# Side-chain changes in a minibinder against UPF0102 protein HZB85_03180

The target is the bacterial UPF0102 protein HZB85_03180.

Target sequence: MAIDKLAIGRMGEDAAARALKKNGYMIVAKNFRCRFGEIDIIAKDGKTLVFVEVKTRASDAFGTPGASVDARKQRRIITASSIYMNENGLDDAAVRFDVVGVDTSGGEVLRVEIIRDAFGA

Starting binder sequence: HKKTAGERIPEDKVARAENIALAERTKVAIADVERNGSGEEAELDLKVLKFILNQAQVRARLAEEEMPELRILQELGIPPQ

Predicted complex (target, then binder):
């Protein structure tokens, strides 16, 4: 049975959102897109506005999920974040960028790891 | 290393100074890109740099807001905790 990469991605984002909620985050928005990039999950961790990149992988294809987001992707996430903040009147908020790693196998989530403050502006 | 706001006064002063310095360096970088850059890469660079500048200014302001008791104590000659 072949697992379509889009379905794996949606499953990973859903698992990440559940894990974030379990860890006290409040989900504000998902899948924000603009001309310059996209943000998978926007959340609050206490008073901190957090932009979250979800990294999903099938365990049979790769090694350990990495926290790293390459520099070009970071720039696009940062740019999309600034647009979101401007559109929502949030330019006075300090922000944080988190990564959630999601390991999957056979259409199931095996493990979710929240990596706080994974990269900075 | 978690402390109360008063016990974090030296850390807040360092954080404010670091963010002010970052803001100043970022302003220089912005001016350079505005002078020398062109095209989509320069547009993206400016957006990122302006975000960094804004965040440095926000963080400096937040650190200053945690300092008012330290400023008063220092003006009275009382050592920080």
């Amino acid at each position: 049975m072949a697992i379509d990469k889009l379905a794996i991605g949606r499953m990973g984002e859903d698992a990440a959102a559940r894990a974030l909620k379990k860890n006290g985050y409040m989900i504000v928005a998902k899948n924000f897109r603009c001309r310059f990039g996209e943000i998978d999950i926007i959340a609050k961790d206490g008073k901190t506005l957090v932009f979250v990149e979800v990294k999903t992988r099938a365990s049979d294809a790769f090694g350990t999920p990495g926290a790293s987001v390459d520099a070009r992707k970071q720039r696009r996430i940062i740019t999309a974040s600034s647009i979101y903040m401007n559109e929502n009147g949030l330019d006075d908020a300090a922000v944080r960028f988190d990564v959630v790693g999601v390991d999957t196998s056979g259409g199931e989530v095996l493990r979710v790891e929240i990596i706080r403050d994974a990269f900075g502006a | 290393h978690k402390k109360t706001a008063g016990e974090r006064i030296p850390e807040d002063k360092v954080a404010r100074a670091e963010n002010i310095a970052l803001a100043e360096r970022t302003k220089v970088a912005i001016a350079d890109v505005e002078r020398n850059g062109s095209g989509e890469e320069a547009e993206l660079d400016l957006k990122v740099l302006k975000f960094i500048l804004n965040q440095a200014q926000v963080r400096a302001r937040l650190a200053e807001e945690e300092m008012p008791e330290l400023r008063i104590l220092q003006e009275l000659g009382i050592p920080p905790q």

All structures and effects described here are computed predictions, and no binding has been measured.

## Around target F36 and R75

Step 1 makes the changes L44I and V48I in the binder's second helix, where L44 lies against target R75 and T79, and V48 against target R75 and I78. The variant ranks better and becomes the working design. I44 now meets target F36, I48 keeps the valine's partners, and binder E40 and K47 gain contacts with target F36 and I83, respectively. The isoleucines may fill this surface more snugly, though their effects cannot be separated.

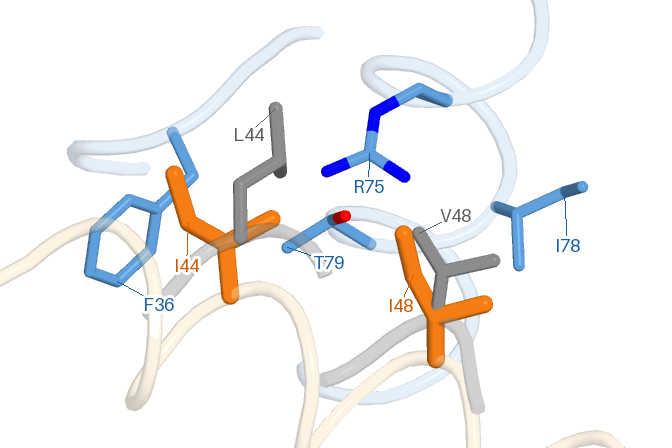
V48I and L44I with target F36, R75, I78 and T79, showing old side chains in gray, new ones in orange and target residues in blue. Only one of the repeated predictions is pictured each time, with dashes for its possible hydrogen bonds; only those that persist from model to model count as bonds in the text.

Step 2 combines E41D, I48V and N54K. Binder E41 forms a salt bridge with target R75, I48 touches target R75 and I78, and N54 hydrogen-bonds to the backbone of target D91. The result ranks lower and is set aside. D41, probably too short, loses the bridge, and the contacts that E40 and K47 had gained disappear. V48 keeps the same partners, while K54 trades its hydrogen bond for a salt bridge with target D92.

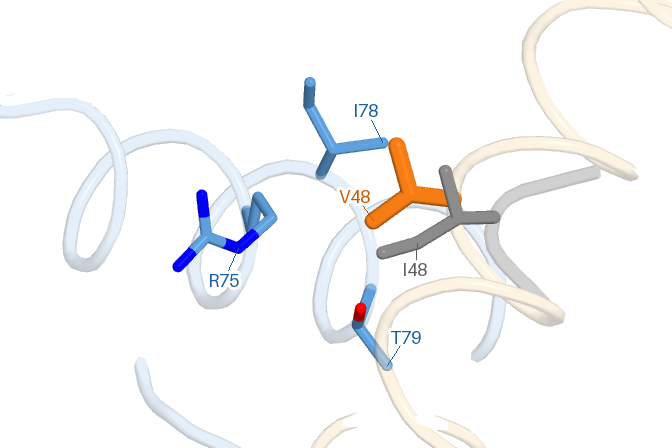
I48V beside target R75, I78 and T79.

## The target loop at D91 and D92

In step 3, N54S and V58A shorten the binder residue that bonds to target D91 and the one resting on target D92 and A94. Predicted binding is greatly diminished, and the pair is dropped. No reliable complex emerges; the smaller side chains may leave this loop poorly supported.

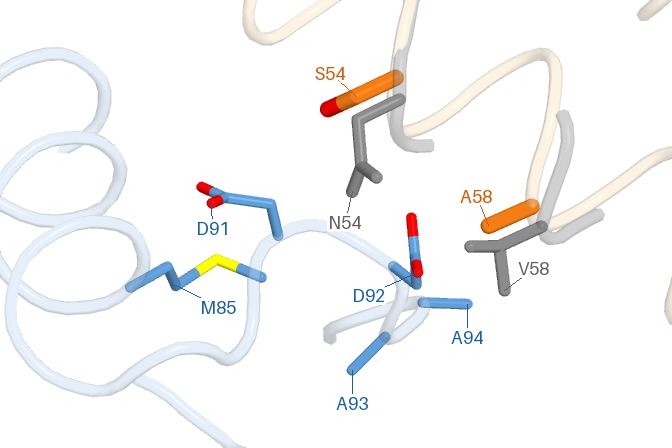
V58A and N54S near target M85, D91, D92, A93 and A94.

Step 4 makes N54D alone, replacing the amide that bonds to the backbone of target D91. It ranks far worse, with no dependable binding position, so N54 stays. Aspartate has nearly the same shape, but its side chain cannot donate a hydrogen bond and brings negative charge to an acidic loop. Both differences plausibly matter.

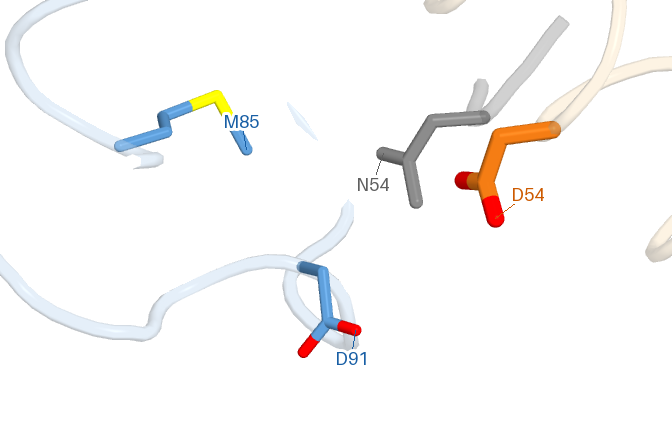
N54D, overlaid on the earlier design's pose, with target M85 and D91.

Step 5 pairs E41D with R61Y, changing the binder's salt-bridge partner for target R75 and the arginine that hydrogen-bonds to the backbone of target D92. Affinity is expected to fall sharply, and neither change is kept. The binder's placement becomes uncertain, perhaps because polar contacts at opposite ends of the interface are disturbed together.

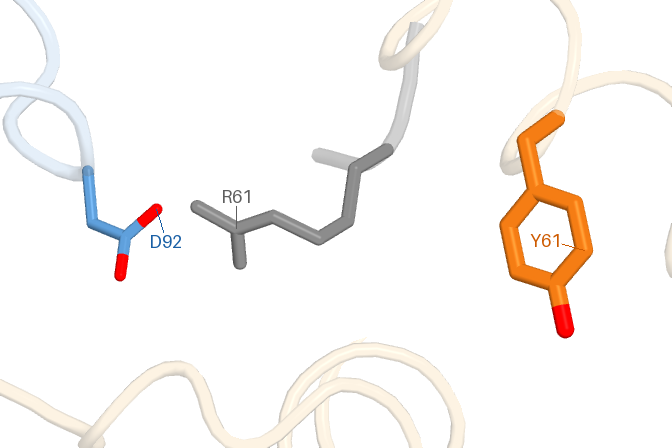
R61Y, overlaid on the earlier design's pose, with target D92.

## The target face around S82 and the V95 strand

Step 6 introduces F51L. The binder's phenylalanine sits in a largely hydrophobic pocket formed by target I78, S82, M85, V95, F97 and A121. The ranking is essentially unchanged, and F51 is retained. Leucine reaches only target S82 and M85, and binder N54 loses its hydrogen bond. The contacts do not explain why these losses cost so little.

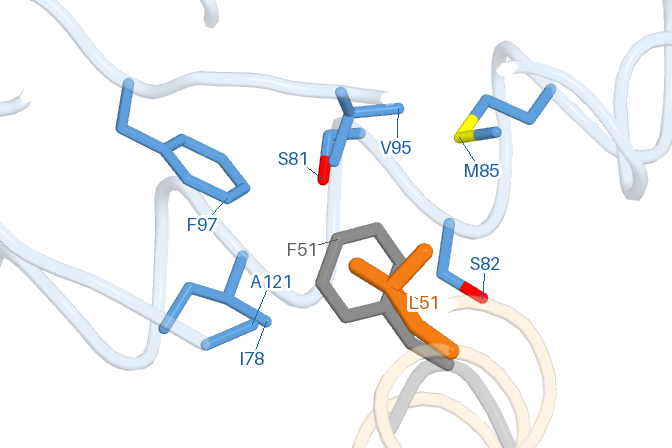
F51L among target I78, S81, S82, M85, V95, F97 and A121.

Step 7 brings together I44L, K47R and Q55M. Binder I44 touches target F36, K47 lies along target F36, T79 and I83, and Q55 hydrogen-bonds to the backbone of target A93 and V95. This set ranks much lower and is discarded, with no trustworthy complex to inspect. Methionine cannot reproduce the glutamine's hydrogen bonds, a plausible cause, although the other changes may contribute.

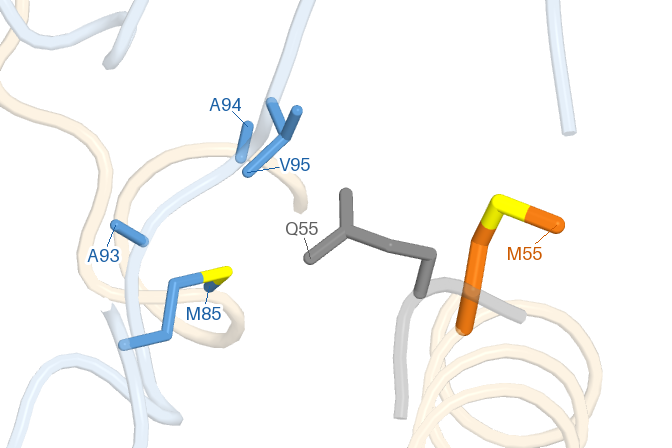
Q55M, overlaid on the earlier design's pose, with target M85, A93, A94 and V95.

Step 8 is the single change K47Y, at the binder lysine spanning target F36, T79 and I83. It is predicted to boost binding and joins the working design. Tyrosine keeps those partners and adds target S82, including a hydrogen bond involving the backbone. Its ring probably covers this mostly nonpolar patch better than a flexible, charged chain does.

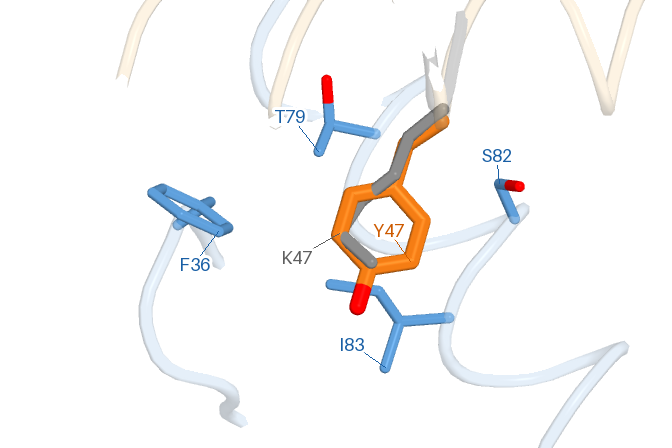
K47Y with target F36, T79, S82 and I83.

Step 9 applies N54K, Q55V and R61Y. Binder N54 and Q55 bond to the backbone of target D91, A93 and V95, while R61 now forms a salt bridge with target D92. The variant ranks far lower, and the working design stands. No convincing binding position is found, likely because so much of the polar network along this stretch is altered at once.

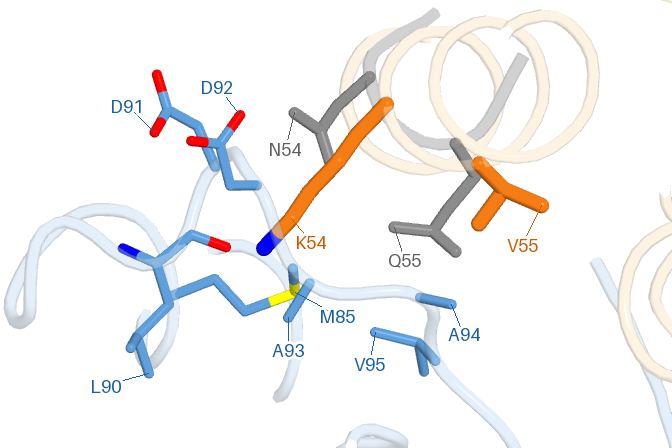
Q55V and N54K, overlaid on the earlier design's pose, with target M85, L90, D91, D92, A93, A94 and V95.

Step 10 tests E40Y, F51M and V58I. Binder E40 touches target F36, F51 fills the pocket, and V58 rests on target D92, A93 and A94. Together they are expected to reduce affinity and are not adopted. Y40 and I58 keep the same partners, whereas M51 gains target S81 but loses F97 and A121. Poorer pocket filling is a doubtful explanation, since leucine lost more contacts without a penalty.

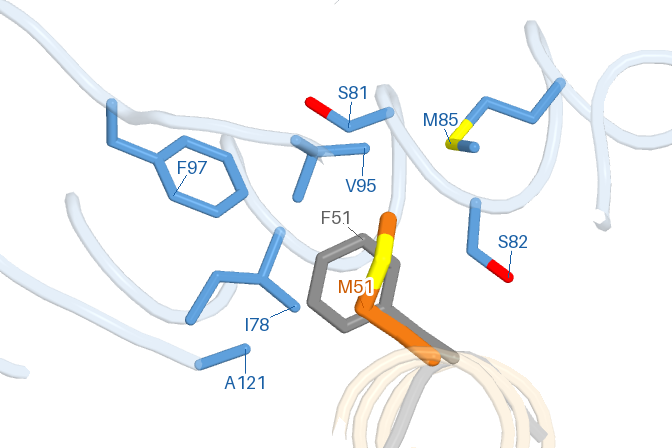
F51M among target I78, S81, S82, M85, V95, F97 and A121.

Step 11 makes I44Y, Y47R and L62F. Binder I44 contacts target F36, Y47 covers the patch from target F36 to I83, and L62 only grazes target A94. The ranking is much worse, so all three are dropped. With the complex poorly defined, the cause is open, but losing the ring at 47 and crowding position 44 are reasonable suspects.

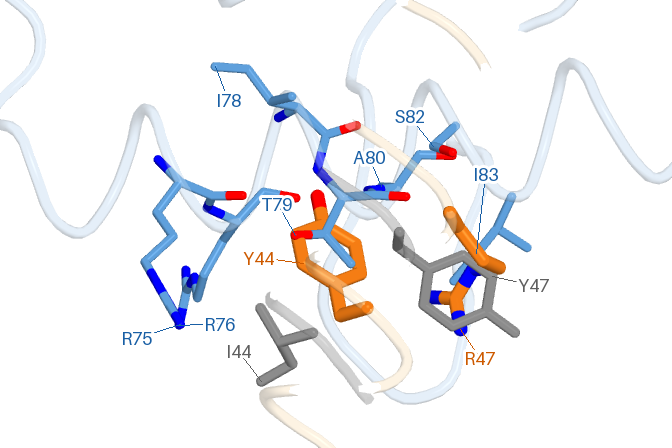
Y47R and I44Y, overlaid on the earlier design's pose, with target R75, R76, I78, T79, A80, S82 and I83.

Step 12 combines E41D and Y47R, replacing the binder residues that bridge to target R75 and bond to target S82. A large loss of binding is predicted, and the pair is rejected. D41 again makes no stable contact. R47 still touches target F36, T79 and I83, but loses S82 and sits near the positive charge of target R35. Repulsion probably compounds the lost bonds.

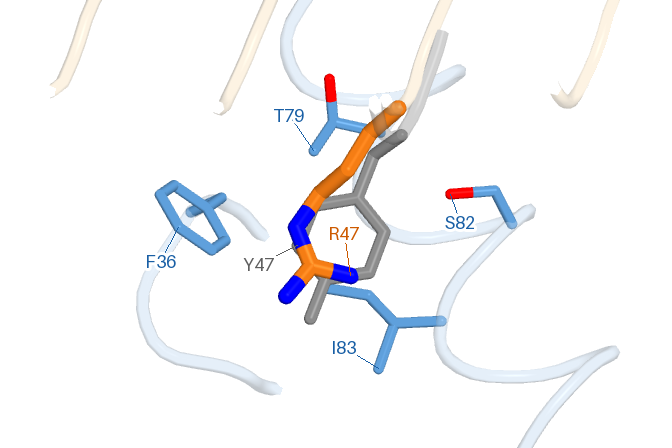
Y47R with target F36, T79, S82 and I83.

Step 13 introduces I52F and E69R. Binder I52 just brushes target A121, and E69 has no lasting contact with the target. The variant ranks about level with the working design, which stays as it is. F52 lies against target I78 and A121, while R69 makes no stable contact either. Extra hydrophobic contact at the pocket's rim apparently adds little.

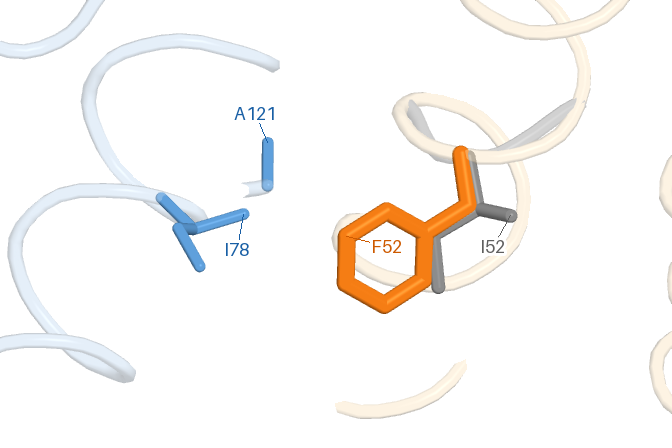
I52F beside target I78 and A121.

## Target R35 and the rest of the binding face

Step 14 makes E43R, N54S and L62A. Binder E43 forms a salt bridge with target R35 and touches F36, N54 bonds to target D91, and L62 skims target A94. The combination ranks far worse and is not kept. S54 preserves the hydrogen bond, and A62 loses only a marginal contact. R43, however, places a positive charge beside target R35, and binder E41 loses its bridge to target R75. Charge repulsion is a likely contributor.

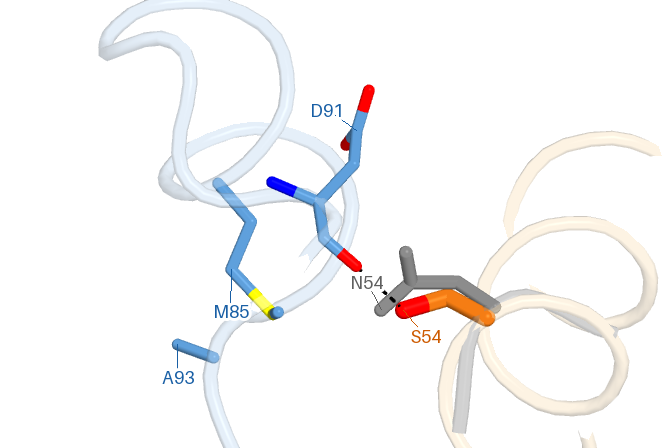
N54S near target M85, D91 and A93.

Step 15 makes Y47M alone, at the binder tyrosine that contacts target F36, T79, S82 and I83. Expected affinity is reduced, so tyrosine remains. Methionine keeps the other partners but loses target S82 and the hydrogen bond, as arginine did. Hydrophobicity alone therefore seems insufficient here.

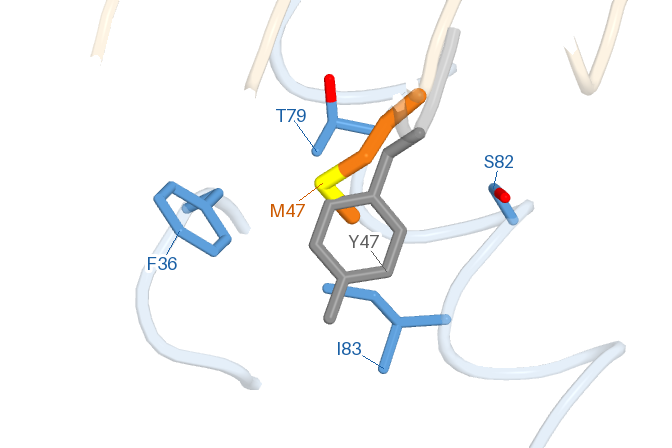
Y47M with target F36, T79, S82 and I83.

Step 16 introduces E43Y, I44Y and F51Y. Binder E43 and I44 both touch target F36, E43 also pairs with target R35, and F51 occupies the pocket. This variant ranks much lower and is abandoned. It has no reliable placement. Two added rings could crowd target F36, and Y51 might bury a hydroxyl among nonpolar side chains, but neither idea is tested separately.

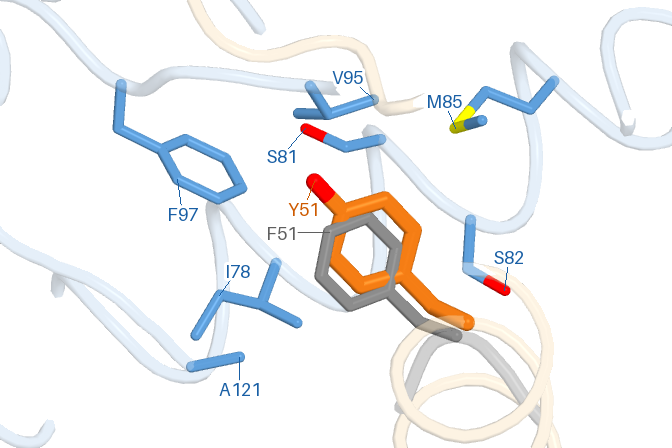
F51Y, overlaid on the earlier design's pose, with target I78, S81, S82, M85, V95, F97 and A121.

Step 17 combines P10A, E43M and R71E. Binder P10, in the first helix, and R71 make no lasting target contact, while E43 meets target R35 and F36. The variant ranks higher and becomes the working design. M43 gives up the salt bridge but stays against target F36, and binder E40 now pairs with target R35. Methionine may suit the aromatic ring better. A10 and E71 remain out of contact but could help through the binder's fold or charge, so the credit cannot be assigned.

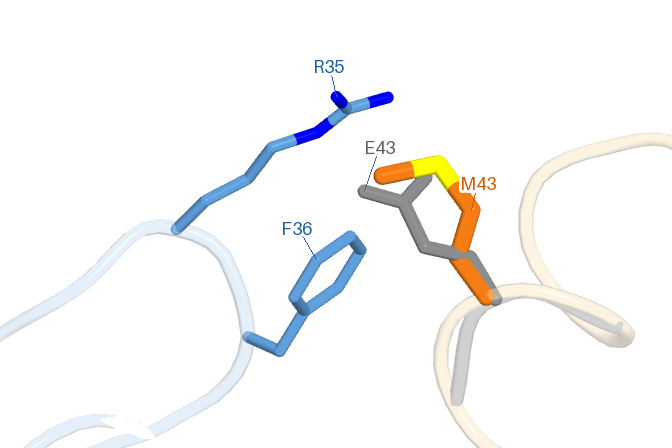
E43M beside target R35 and F36.

Step 18 is Q55Y, at the binder glutamine that touches target A94 and V95 and bonds to the backbone of target A93 and V95. It is predicted to diminish binding severely, and Q55 is kept. No credible complex forms. A glutamine amide can both donate and accept hydrogen bonds along a backbone edge, in a geometry that tyrosine, like methionine and valine, probably cannot match.

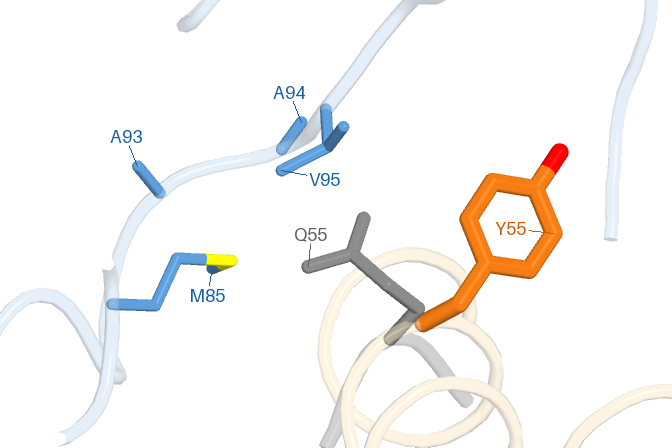
Q55Y, overlaid on the earlier design's pose, with target M85, A93, A94 and V95.

## The resulting interface

The best design is that of step 17, carrying P10A, E43M, L44I, K47Y, V48I and R71E. It ranks far better than the start, and its interface is predicted with confidence.

Final binder sequence: HKKTAGERIAEDKVARAENIALAERTKVAIADVERNGSGEEAMIDLYILKFILNQAQVRARLAEEEMPELEILQELGIPPQ

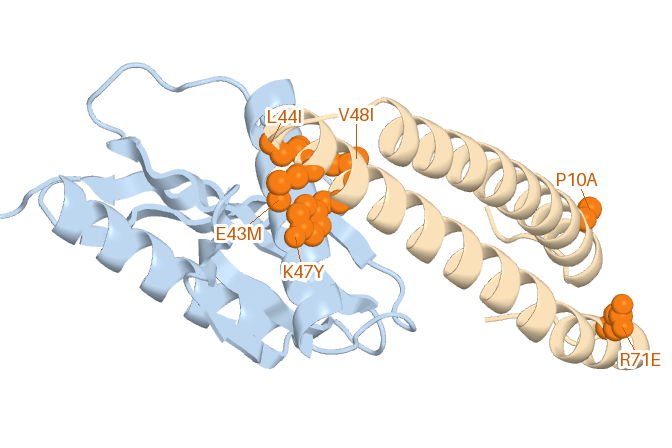
The whole final complex, with the target in pale blue, the binder in pale orange and side chains that differ from the start as orange spheres.

The predictions favor one binder helix with a hydrophobic center and polar ends. M43, I44 and I48 cover target F36, R75 and I78, and position 47 prefers tyrosine, which adds a hydrogen bond to target S82. Position 51 suits a nonpolar side chain in the pocket around target M85, with leucine doing about as well as phenylalanine.

At one end, acidic E40, E41 and D45 complement target R35 and R75. At the other, the amides of N54 and Q55 bond to the target backbone between D91 and V95, supported by V58 and by R61 at target D92.

The clearest changes to avoid are aspartate at 54 and tyrosine at 55, each heavily penalized on its own. On evidence from combined changes, the predictions also disfavor arginine at 43 or 47 near target R35, shortening E41, and tyrosine at 44 or 61.